Scientist: How does a nanobody grip a surface made mostly of loops, where greasy phenylalanines sit among charged and polar side chains? The target is STRICTOSIDINE SYNTHASE-LIKE 2 (SSL2) from Arabidopsis thaliana.

Target sequence: EGPKHGGESMLTVQIPDFRLIPTTGALGPESFVFDFFGDGPYTGLSDGRIVKWLANESRWIDFAVTTSAREGCEGPHEHQRTEHVCGRPLGLAFDKSTGDLYIADAYMGLLKVGPTGGVATQVLPRELNEALRFTNSLDINPRTGVVYFTDSSSVYQRRNYIGAMMSGDKTGRLMKYDNTKQVTTLLSNLAFVNGVALSQNGDYLLVVETAMCRILRYWLNETSVKSQSHDNYEIFAEGLPGFPDNIKRSPRGGFWVGLNTKHSKLTKFAMSNAWLGRAALGLPVDWMKVHSVWARYNGNGMAVRLSEDSGVILEVFEGKNENKWISISEVEEKDGTLWVGSVNTPFAGMYKI

Starting nanobody: QVQLVETGGGLVQPGGSLRLSCTASGFTFDDYAMNWVRQAPGKGLEWLSGISGNSGSIDYADSVKGRFTISRDNAKNTLYLQMNSLQPDDTAVYFCAKDSYYDFWSGYLDYWGQGTQVTVSS

The two are predicted to dock like this:
């Protein structure tokens, strides 16, 4: 075997076998990150809080919030109605050199908070940050500190995400923010761009297009030119069995991709004919609720681990068997444990493999 | 069985220097990256520096860049931190930590020493 990369092949960390971990007072632990000391995970919730798991105490503690105005945000109510005021942190990543947590908040833009937590602050100038209508995901190059992040739509906010799925919208963007304090668009015209993950060597990004059920690979100029094409990107995986959400590198190689819901022949037809989706959006129908009901009845949350070389499926995590997941947003793998998230469950999953 | 033992801490005046050492046992030292981390009184953990197994890659936190120098001697299973231009806010317990990987960028700190106290005061 080459270098001892890929973790402790001869040593294992024993983590308590705890399958479902309730989140206190909120829903949707949909993404996870551990700090560089191995503590966590940290996750963003439906009320605008970011919480940290204390494994030795088996409880969540409040770590940060994405807005300072907290009246009416916490406690029992329909959190989807208050997300645009309270914040909805979706993507999280640590900068190794500063210990800062960077946050992709769906409504508040690209934010950061110091290693002791608190109220997160905007990273970008106000005008650039306000142009982010649906900030979804990020990853950070640990060597350079460059932040790669996605804006799923410049037209549809998260509270109207079904419009981004049904209308044929292609206003999604993949961007970077570096130490020159400049925002650079790397890819545009993306259909509901979602998760982003940096390769281990930093030579490419994987970028999820949820509405196209595919993942693109974007080559970063410094590391490789592997294609004869003029494009900086290629299709990495397509024809996925569900609508992909977040993507995270696995310490065993490859990438975990959460699949929110399975798609069907009917949904593929509707997605291929944007005029039908636009017409349906004009009806006085709560399509978010319709999708919610349909997903409960027909949903089977899945996650797949894809080969980093070929994009073929190496491993499947099934949502319907003993796992009870209608929808899966992310799998974060650490020390032989899978942390499983969803946008709307009152719990996170912790599964040993 | 993995053990990391830090030495070289102590009291020093502002502007002074200290050299910390960390002796490792119980694993193949040069297969893993090594790190220095500190914790000031009442504060959280702060990563300071990392060095790959062969010393081919080295990095520092912005707070110590230019003042601290990490190095390792794989023949002696020993990690070092040379600390220059010390200031009162460098007062902390300094920990040696083993990385789970050969490089320090994508791994986790899986084993820690007991720490050595560094106090900078006039």
């Amino acid at each position: 075997e080459g270098p001892k990369h890929g973790g402790e092949s001869m040593l294992t960390v024993q983590i308590p076998d705890f399958r479902l971990i309730p989140t206190t007072g909120a829903l949707g632990p949909e993404s996870f990150v551990f700090d560089f000391f191995g503590d966590g995970p940290y996750t963003g919730l439906s009320d605008g809080r970011i919480v940290k798991w204390l494994a030795n105490e088996s409880r969540w503690i409040d770590f940060a919030v994405t807005t300072s105005a907290r009246e009416g945000c916490e406690g029992p109510h329909e959190h989807q109605r208050t997300e645009h005021v309270c914040g909805r942190p979706l993507g999280l990543a640590f900068d190794k050199s500063t210990g800062d947590l960077y946050i992709a908040d769906a409504y508040m833009g690209l934010l950061k908070v110091g290693p002791t937590g608190g109220v997160a602050t905007q990273v970008l100038p106000r005008e650039l940050n306000e142009a982010l209508r649906f900030t979804n995901s990020l990853d950070i190059n640990p060597r350079t500190g460059v932040v790669y992040f996605t804006d799923s739509s410049s037209v549809y906010q998260r509270r109207n995400y079904i419009g981004a799925m049904m209308s044929g919208d292609k206003t999604g963007r993949l961007m970077k923010y570096d130490n020159t304090k400049q925002v650079t668009t790397l890819l545009s015209n993306l259909a509901f761009v979602n998760g982003v993950a940096l390769s281990q060597n930093g030579d490419y990004l994987l970028v999820v297009e949820t509405a196209m059920c595919r993942i693109l690979r974007y080559w970063l100029n410094e590391t490789s030119v592997k294609s004869q094409s003029h494009d900086n990107y290629e299709i990495f995986a397509e024809g996925l069995p569900g609508f992909p959400d977040n993507i995270k590198r696995s310490p065993r190689g490859g990438f975990w991709v959460g699949l929110n819901t399975k798609h069907s022949k009917l949904t593929k037809f509707a997605m291929s004919n944007a005029w039908l989706g636009r017409a349906a959006l004009g009806l006085p129908v709560d399509w978010m609720k319709v999708h919610s009901v349909w997903a409960r009845y027909n949903g089977n949350g899945m996650a797949v681990r894809l080969s980093e070389d070929s994009g073929v499926i190496l491993e499947v995590f099934e949502g319907k068997n003993e796992n009870k997941w209608i929808s899966i947003s992310e799998v974060e793998e650490k020390d032989g444990t899978l942390w499983v998230g969803s946008v709307n469950t009152p719990f996170a999953g912790m599964y040993k493999i | 069985q993995v053990q990391l033992v830090e030495t070289g801490g102590g009291l020093v005046q502002p502007g002074g220097s200290l050299r910390l050492s960390c002796t490792a046992s119980g694993f193949t030292f040069d297969d893993y990256a090594m790190n220095w981390v500190r914790q000031a009184p009442g504060k959280g953990l702060e990563w300071l520096s990392g060095i790959s197994g062969n010393s081919g890659s080295i990095d520092y936190a912005d707070s110590v860049k230019g003042r601290f120098t990490i190095s390792r001697d794989n023949a002696k299973n020993t990690l070092y931190l040379q600390m220059n231009s010390l200031q009162p806010d460098d007062t902390a317990v300094y920990f040696c930590a083993k990385d789970s990987y050969y490089d320090f960028w994508s791994g986790y700190l899986d084993y820690w020493g007991q720490g050595t106290q560094v106090t900078v005061s006039s």

Colleague: It has to cover nonpolar surface while finding partners for the polar groups it buries. All structures and binding outcomes here come from computed predictions, not measurements. The starting design has no reliable binding pose. Residues are numbered sequentially along each chain, not by an antibody scheme.

Scientist: What does G53W+S57D+D59S do in the binder's CDR2?

Colleague: Predicted binding is unchanged and still poor. Adding a large aromatic ring and moving a negative charge yields no dependable pose, so the starting design remains the current lead.

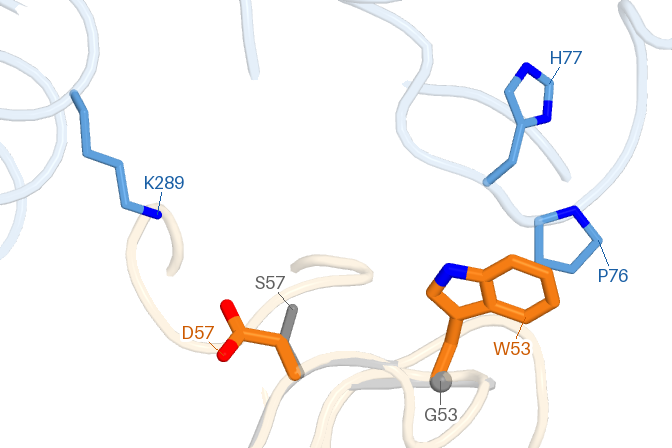
G53W and S57D near target Pro76, His77 and Lys289, with the old binder overlaid on the new pose, old side chains gray, new ones orange and target residues blue. Here and below, any dashes link polar atoms that lie close in one sampled model; the text counts only contacts that most of the models share.

Scientist: And D59S+L109M, in CDR2 and CDR3?

Colleague: Predicted binding is just as poor, but this variant becomes the current lead, so both replacements carry forward. It drops a charge and trades branched leucine for flexible methionine, still without contacts that can be trusted.

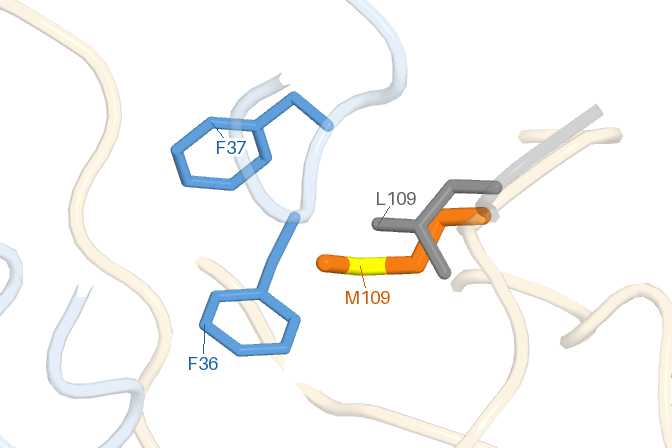
L109M beside target Phe36 and Phe37.

Scientist: What about Y101T+M109L, both in CDR3?

Colleague: The prediction puts it level with the current lead. Shrinking the tyrosine and restoring leucine leaves the placement uncertain, and neither replacement is kept.

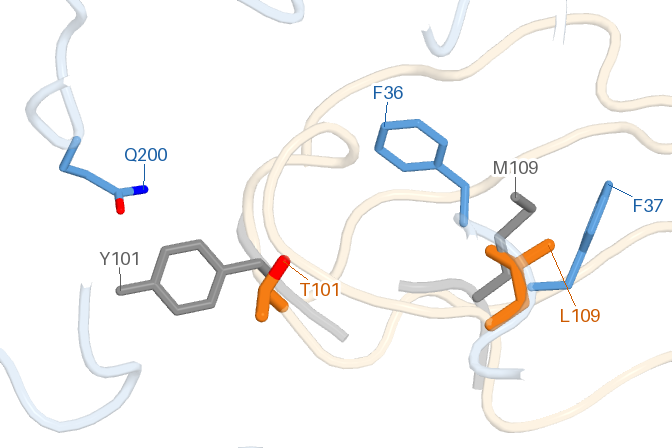
M109L and Y101T with target Phe36, Phe37 and Q200's glutamine side chain.

Scientist: How does G53S+M109L fare?

Colleague: Again, predicted affinity is unchanged. A small hydroxyl side chain in CDR2, paired with leucine in CDR3, settles no pose, and the current lead stays.

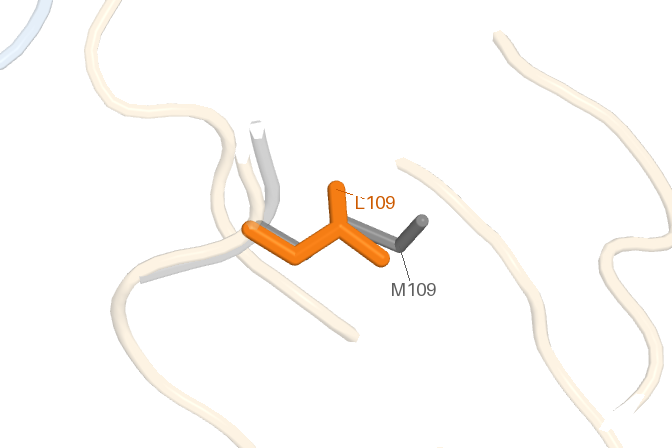
M109L with the old binder overlaid on the new pose and no target residue close enough to draw.

Scientist: What happens with L48V in the framework?

Colleague: Predicted binding is no different. The hydrophobic side chain is one carbon shorter, there is still no credible interface, and valine is not retained.

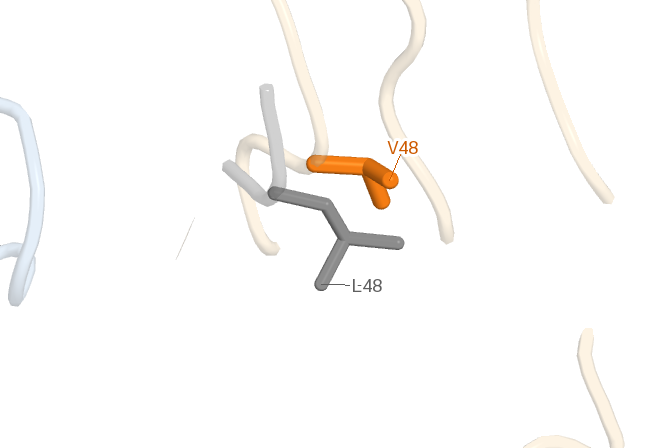
L48V, with no target residue near enough to show.

Scientist: And A61P, also in the framework?

Colleague: Predicted binding is improved, and this becomes the current lead. A pose now emerges, with the binder's CDR3 lying against target residues including Phe36, Phe37, Pro142 and Gln200. Binder Pro61 itself only grazes target Ser97, which hardly explains the gain. Because proline restricts backbone motion, it may help by steadying the region just after CDR2.

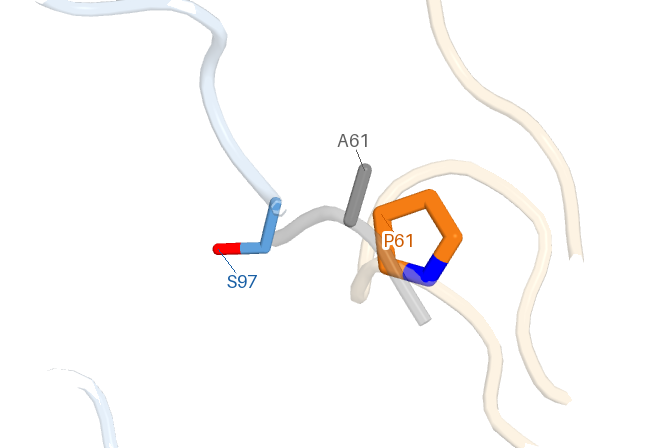
A61P beside target Ser97.

Scientist: What follows from N35S+P61A+M109L, across CDR1, framework and CDR3?

Colleague: Predicted affinity is much lower, and the pose becomes unreliable. In the current lead, binder Asn35 and Pro61 just brush target Lys96 and Ser97, respectively. Binder Met109 rests against target Phe36 and Phe37, and its backbone hydrogen-bonds to that of Phe36. Leucine could make the same bond but might fit the rings differently. Losing the helpful proline is a plausible cause, though the effects cannot be separated.

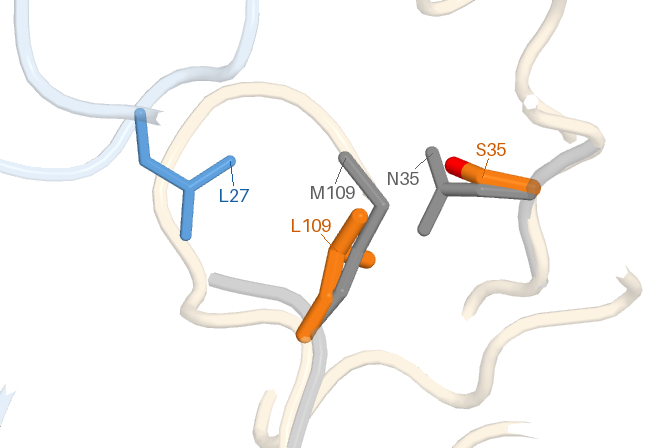
M109L and N35S with target Leu27, the old binder overlaid on the new pose.

Scientist: What does W105G do in CDR3?

Colleague: It is expected to reduce affinity sharply. Binder Trp105 lies against target Pro142 and Arg143, and with glycine no convincing pose remains. A broad indole suits both a proline ring and an arginine side chain. Glycine removes that surface and may also loosen the loop.

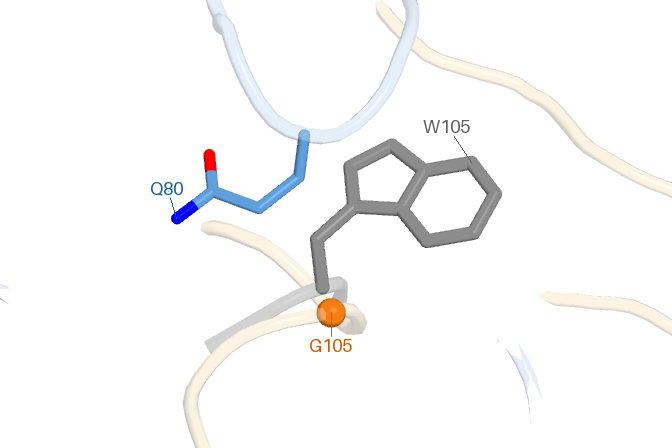
W105G with target Gln80, the old binder overlaid on the new pose.

Scientist: How about P61A+D99E+M109L?

Colleague: It comes out far behind in the prediction, with no settled pose. Binder Asp99 in CDR3 has only a glancing contact with target Lys96, and glutamate keeps its charge while extending its reach. This variant also gives up binder Pro61 and Met109. Those shared reversions may explain both triple variants, but the glutamate's role is unresolved.

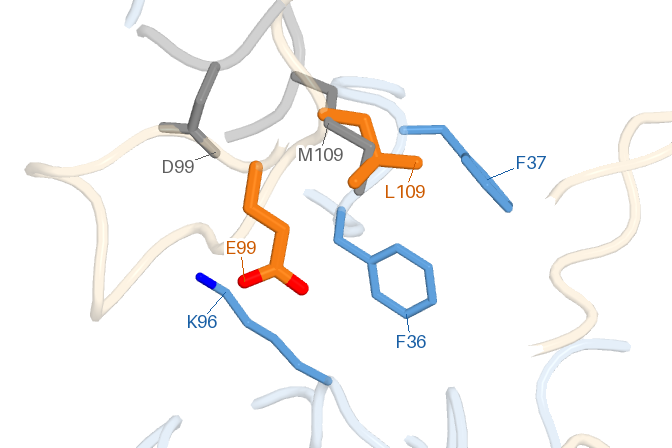
M109L and D99E with target Phe36, Phe37 and Lys96.

Scientist: And S57D+S106W+W112R, across CDR2, CDR3 and framework?

Colleague: Predicted binding is much stronger, and all three replacements enter the current lead. Binder Ser57 has no lasting contact, whereas Asp57 forms a salt bridge with target Arg143. Binder Ser106 touches target Gln200 and hydrogen-bonds to its backbone. Trp106 preserves both interactions and spreads across target Pro142, Asn201, Gly202 and Arg249, as suits a large ring that also carries a hydrogen-bond donor.

Binder Trp105 gains contact with target Lys96 too. Meanwhile, target Phe37 loses its packing with binder Trp112 and Trp47, and the new Arg112 finds no steady partner. The added ring and salt bridge plausibly outweigh those losses, but no replacement can take the credit alone.

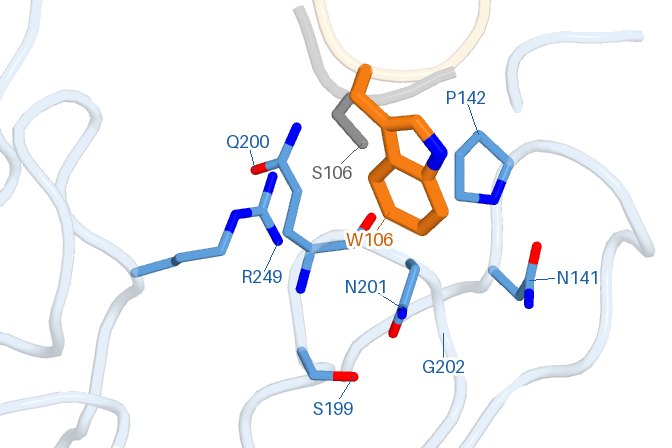
S106W among target Asn141, Pro142, Ser199, Gln200, Asn201, Gly202 and Arg249.

Scientist: What about Y108L+M109K in CDR3?

Colleague: Predicted binding is far weaker, and the binder can no longer be placed reliably. Binder Tyr108 nestles against target Phe36, Gly38, Lys334 and Asp335, hydrogen-bonding to that aspartate. Leucine has neither the ring nor the hydroxyl. Lysine would put a charge where binder Met109 meets the target's phenylalanines. Either change could be responsible.

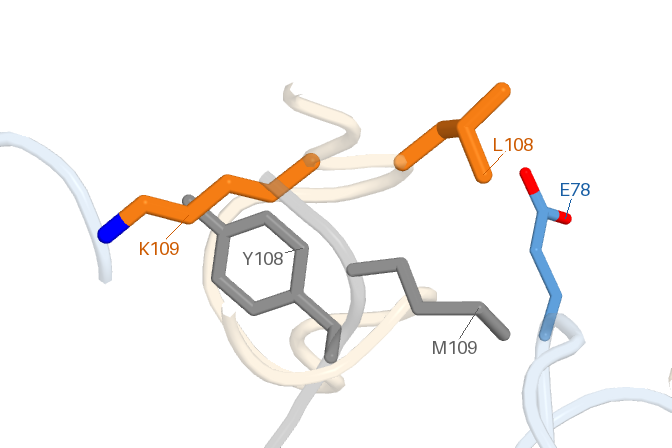
Y108L and M109K with target Glu78, the old binder overlaid on the new pose.

Scientist: How does W105Y fare?

Colleague: Predicted affinity is much lower. Binder Tyr105 still meets target Pro142 and Arg143 but loses Lys96, and binder Trp106 loses target Asn201. New polar contacts do not compensate: binder Asp99 forms a salt bridge with target Lys96, and binder Tyr101 hydrogen-bonds to target Gln200. Together with the glycine result, this suggests that the position needs tryptophan's size and shape, beyond simply being aromatic.

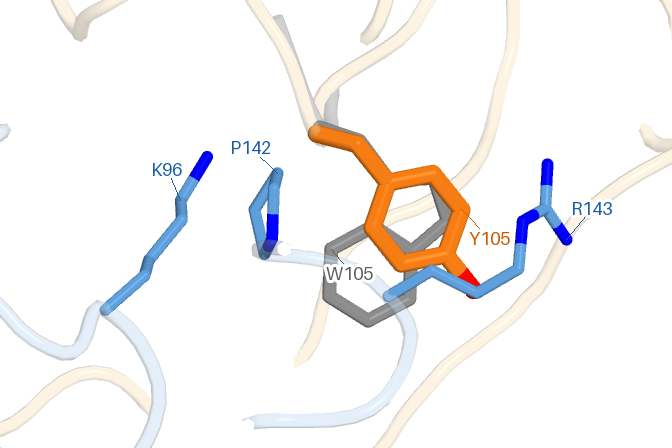
W105Y with target Lys96, Pro142 and Arg143.

Scientist: What does D30S+L48V+S59T do, across CDR1, framework and CDR2?

Colleague: Predicted binding is greatly reduced. None of these positions holds a steady target contact before or after, so direct contacts do not explain it. Elsewhere, binder Trp105 loses target Lys96, and binder Tyr108 loses target Phe36. An indirect shift in how CDR3 sits is one possible reading.

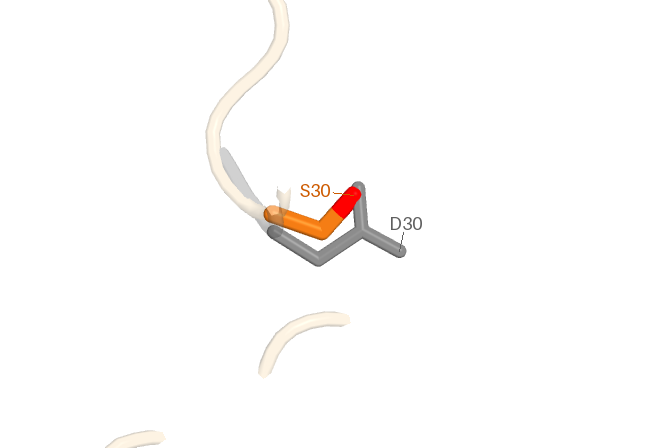
D30S, with no target residue near enough to show.

Scientist: And D31S+G50E+I58T, in CDR1 and CDR2?

Colleague: This variant comes out behind in the prediction. Binder positions 31 and 58 have no steady target contact in either form. Binder Glu50 makes a salt bridge with target Lys96 where glycine offers nothing, and binder Asn35 hydrogen-bonds to the same lysine. Binder Tyr101 gains packing with target Pro251 and a hydrogen bond to the backbone of target Asp335.

However, the backbone of binder Phe104 loses its hydrogen bond to target Lys96, and binder Trp105 loses both that lysine and target Pro142. The glutamate may draw the lysine away from CDR3, though its effect is not isolated.

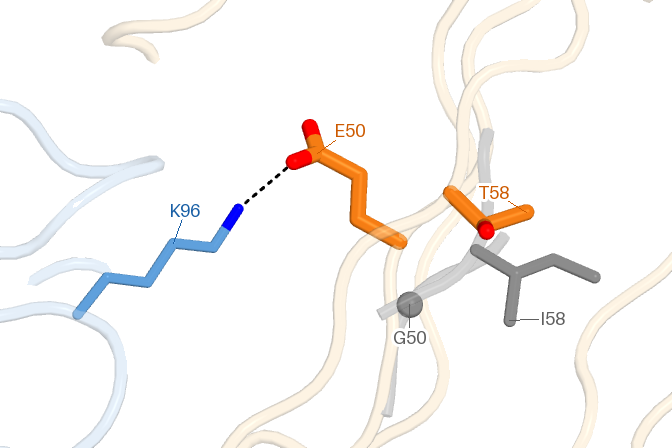
G50E and I58T with target Lys96.

Scientist: What about I58T+W105Y?

Colleague: The pair is expected to reduce affinity greatly. Binder position 58 again has no steady contact, and Tyr105 keeps target Pro142 and Arg143 but not Lys96. Binder Trp106 loses target Asn201 and Gly202, while binder Trp47 trades target Lys96 for Phe36. Binder Asp99 and Tyr101 gain the same polar contacts as with W105Y alone, and that resemblance points to the tyrosine as the likely cause.

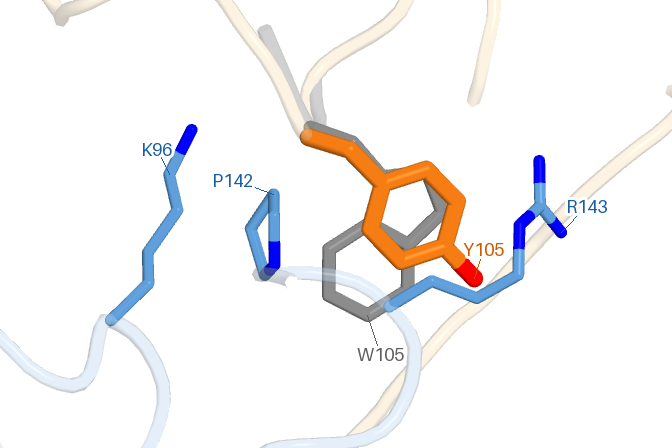
W105Y beside target Lys96, Pro142 and Arg143.

Scientist: Which design is best overall?

Colleague: The one carrying S57D+D59S+A61P+S106W+L109M+W112R. Its predicted binding is far stronger than the starting design's, with moderate confidence in the modelled interface.

Final sequence: QVQLVETGGGLVQPGGSLRLSCTASGFTFDDYAMNWVRQAPGKGLEWLSGISGNSGDISYPDSVKGRFTISRDNAKNTLYLQMNSLQPDDTAVYFCAKDSYYDFWWGYMDYRGQGTQVTVSS

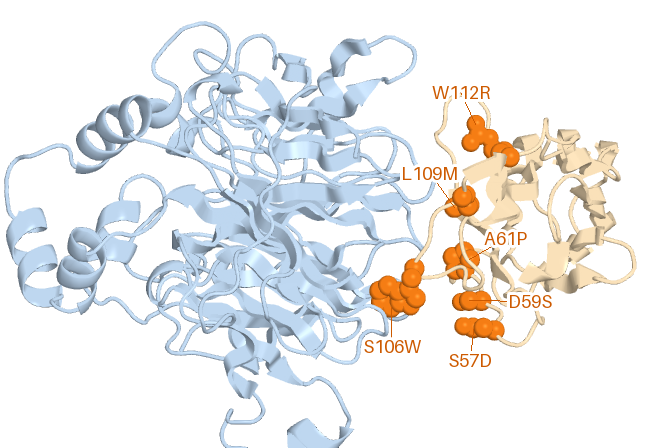
The whole final complex, with the target pale blue, the binder pale orange and side chains that differ from the start as orange spheres.

Scientist: So what does this target want from a binder?

Colleague: The predictions favor a CDR3 rich in large aromatic side chains and secured by hydrogen bonds. Binder Trp105, against target Lys96, Pro142 and Arg143, has the clearest support. Evidence from combined replacements favors binder Trp106 over the target's Gln200 loop, Tyr108 reaching target Asp335, and nonpolar Met109 against target Phe36 and Phe37. The backbones of binder Phe104 and Met109 bond to target Lys96 and Phe36, respectively.

Around that loop, the favored binder has Pro61 in its framework and acidic Asp57 facing target Arg143. Its Val37 and Leu45 cover target Phe37, and its Trp47 meets target Lys96 and Ser97.

The predictions argue against shrinking binder Trp105, swapping Tyr108 and Met109 together for leucine and lysine, or assuming that positions outside the interface are free to change. They also disfavor gaining a salt bridge to target Lys96 at the expense of the tryptophan packing around it.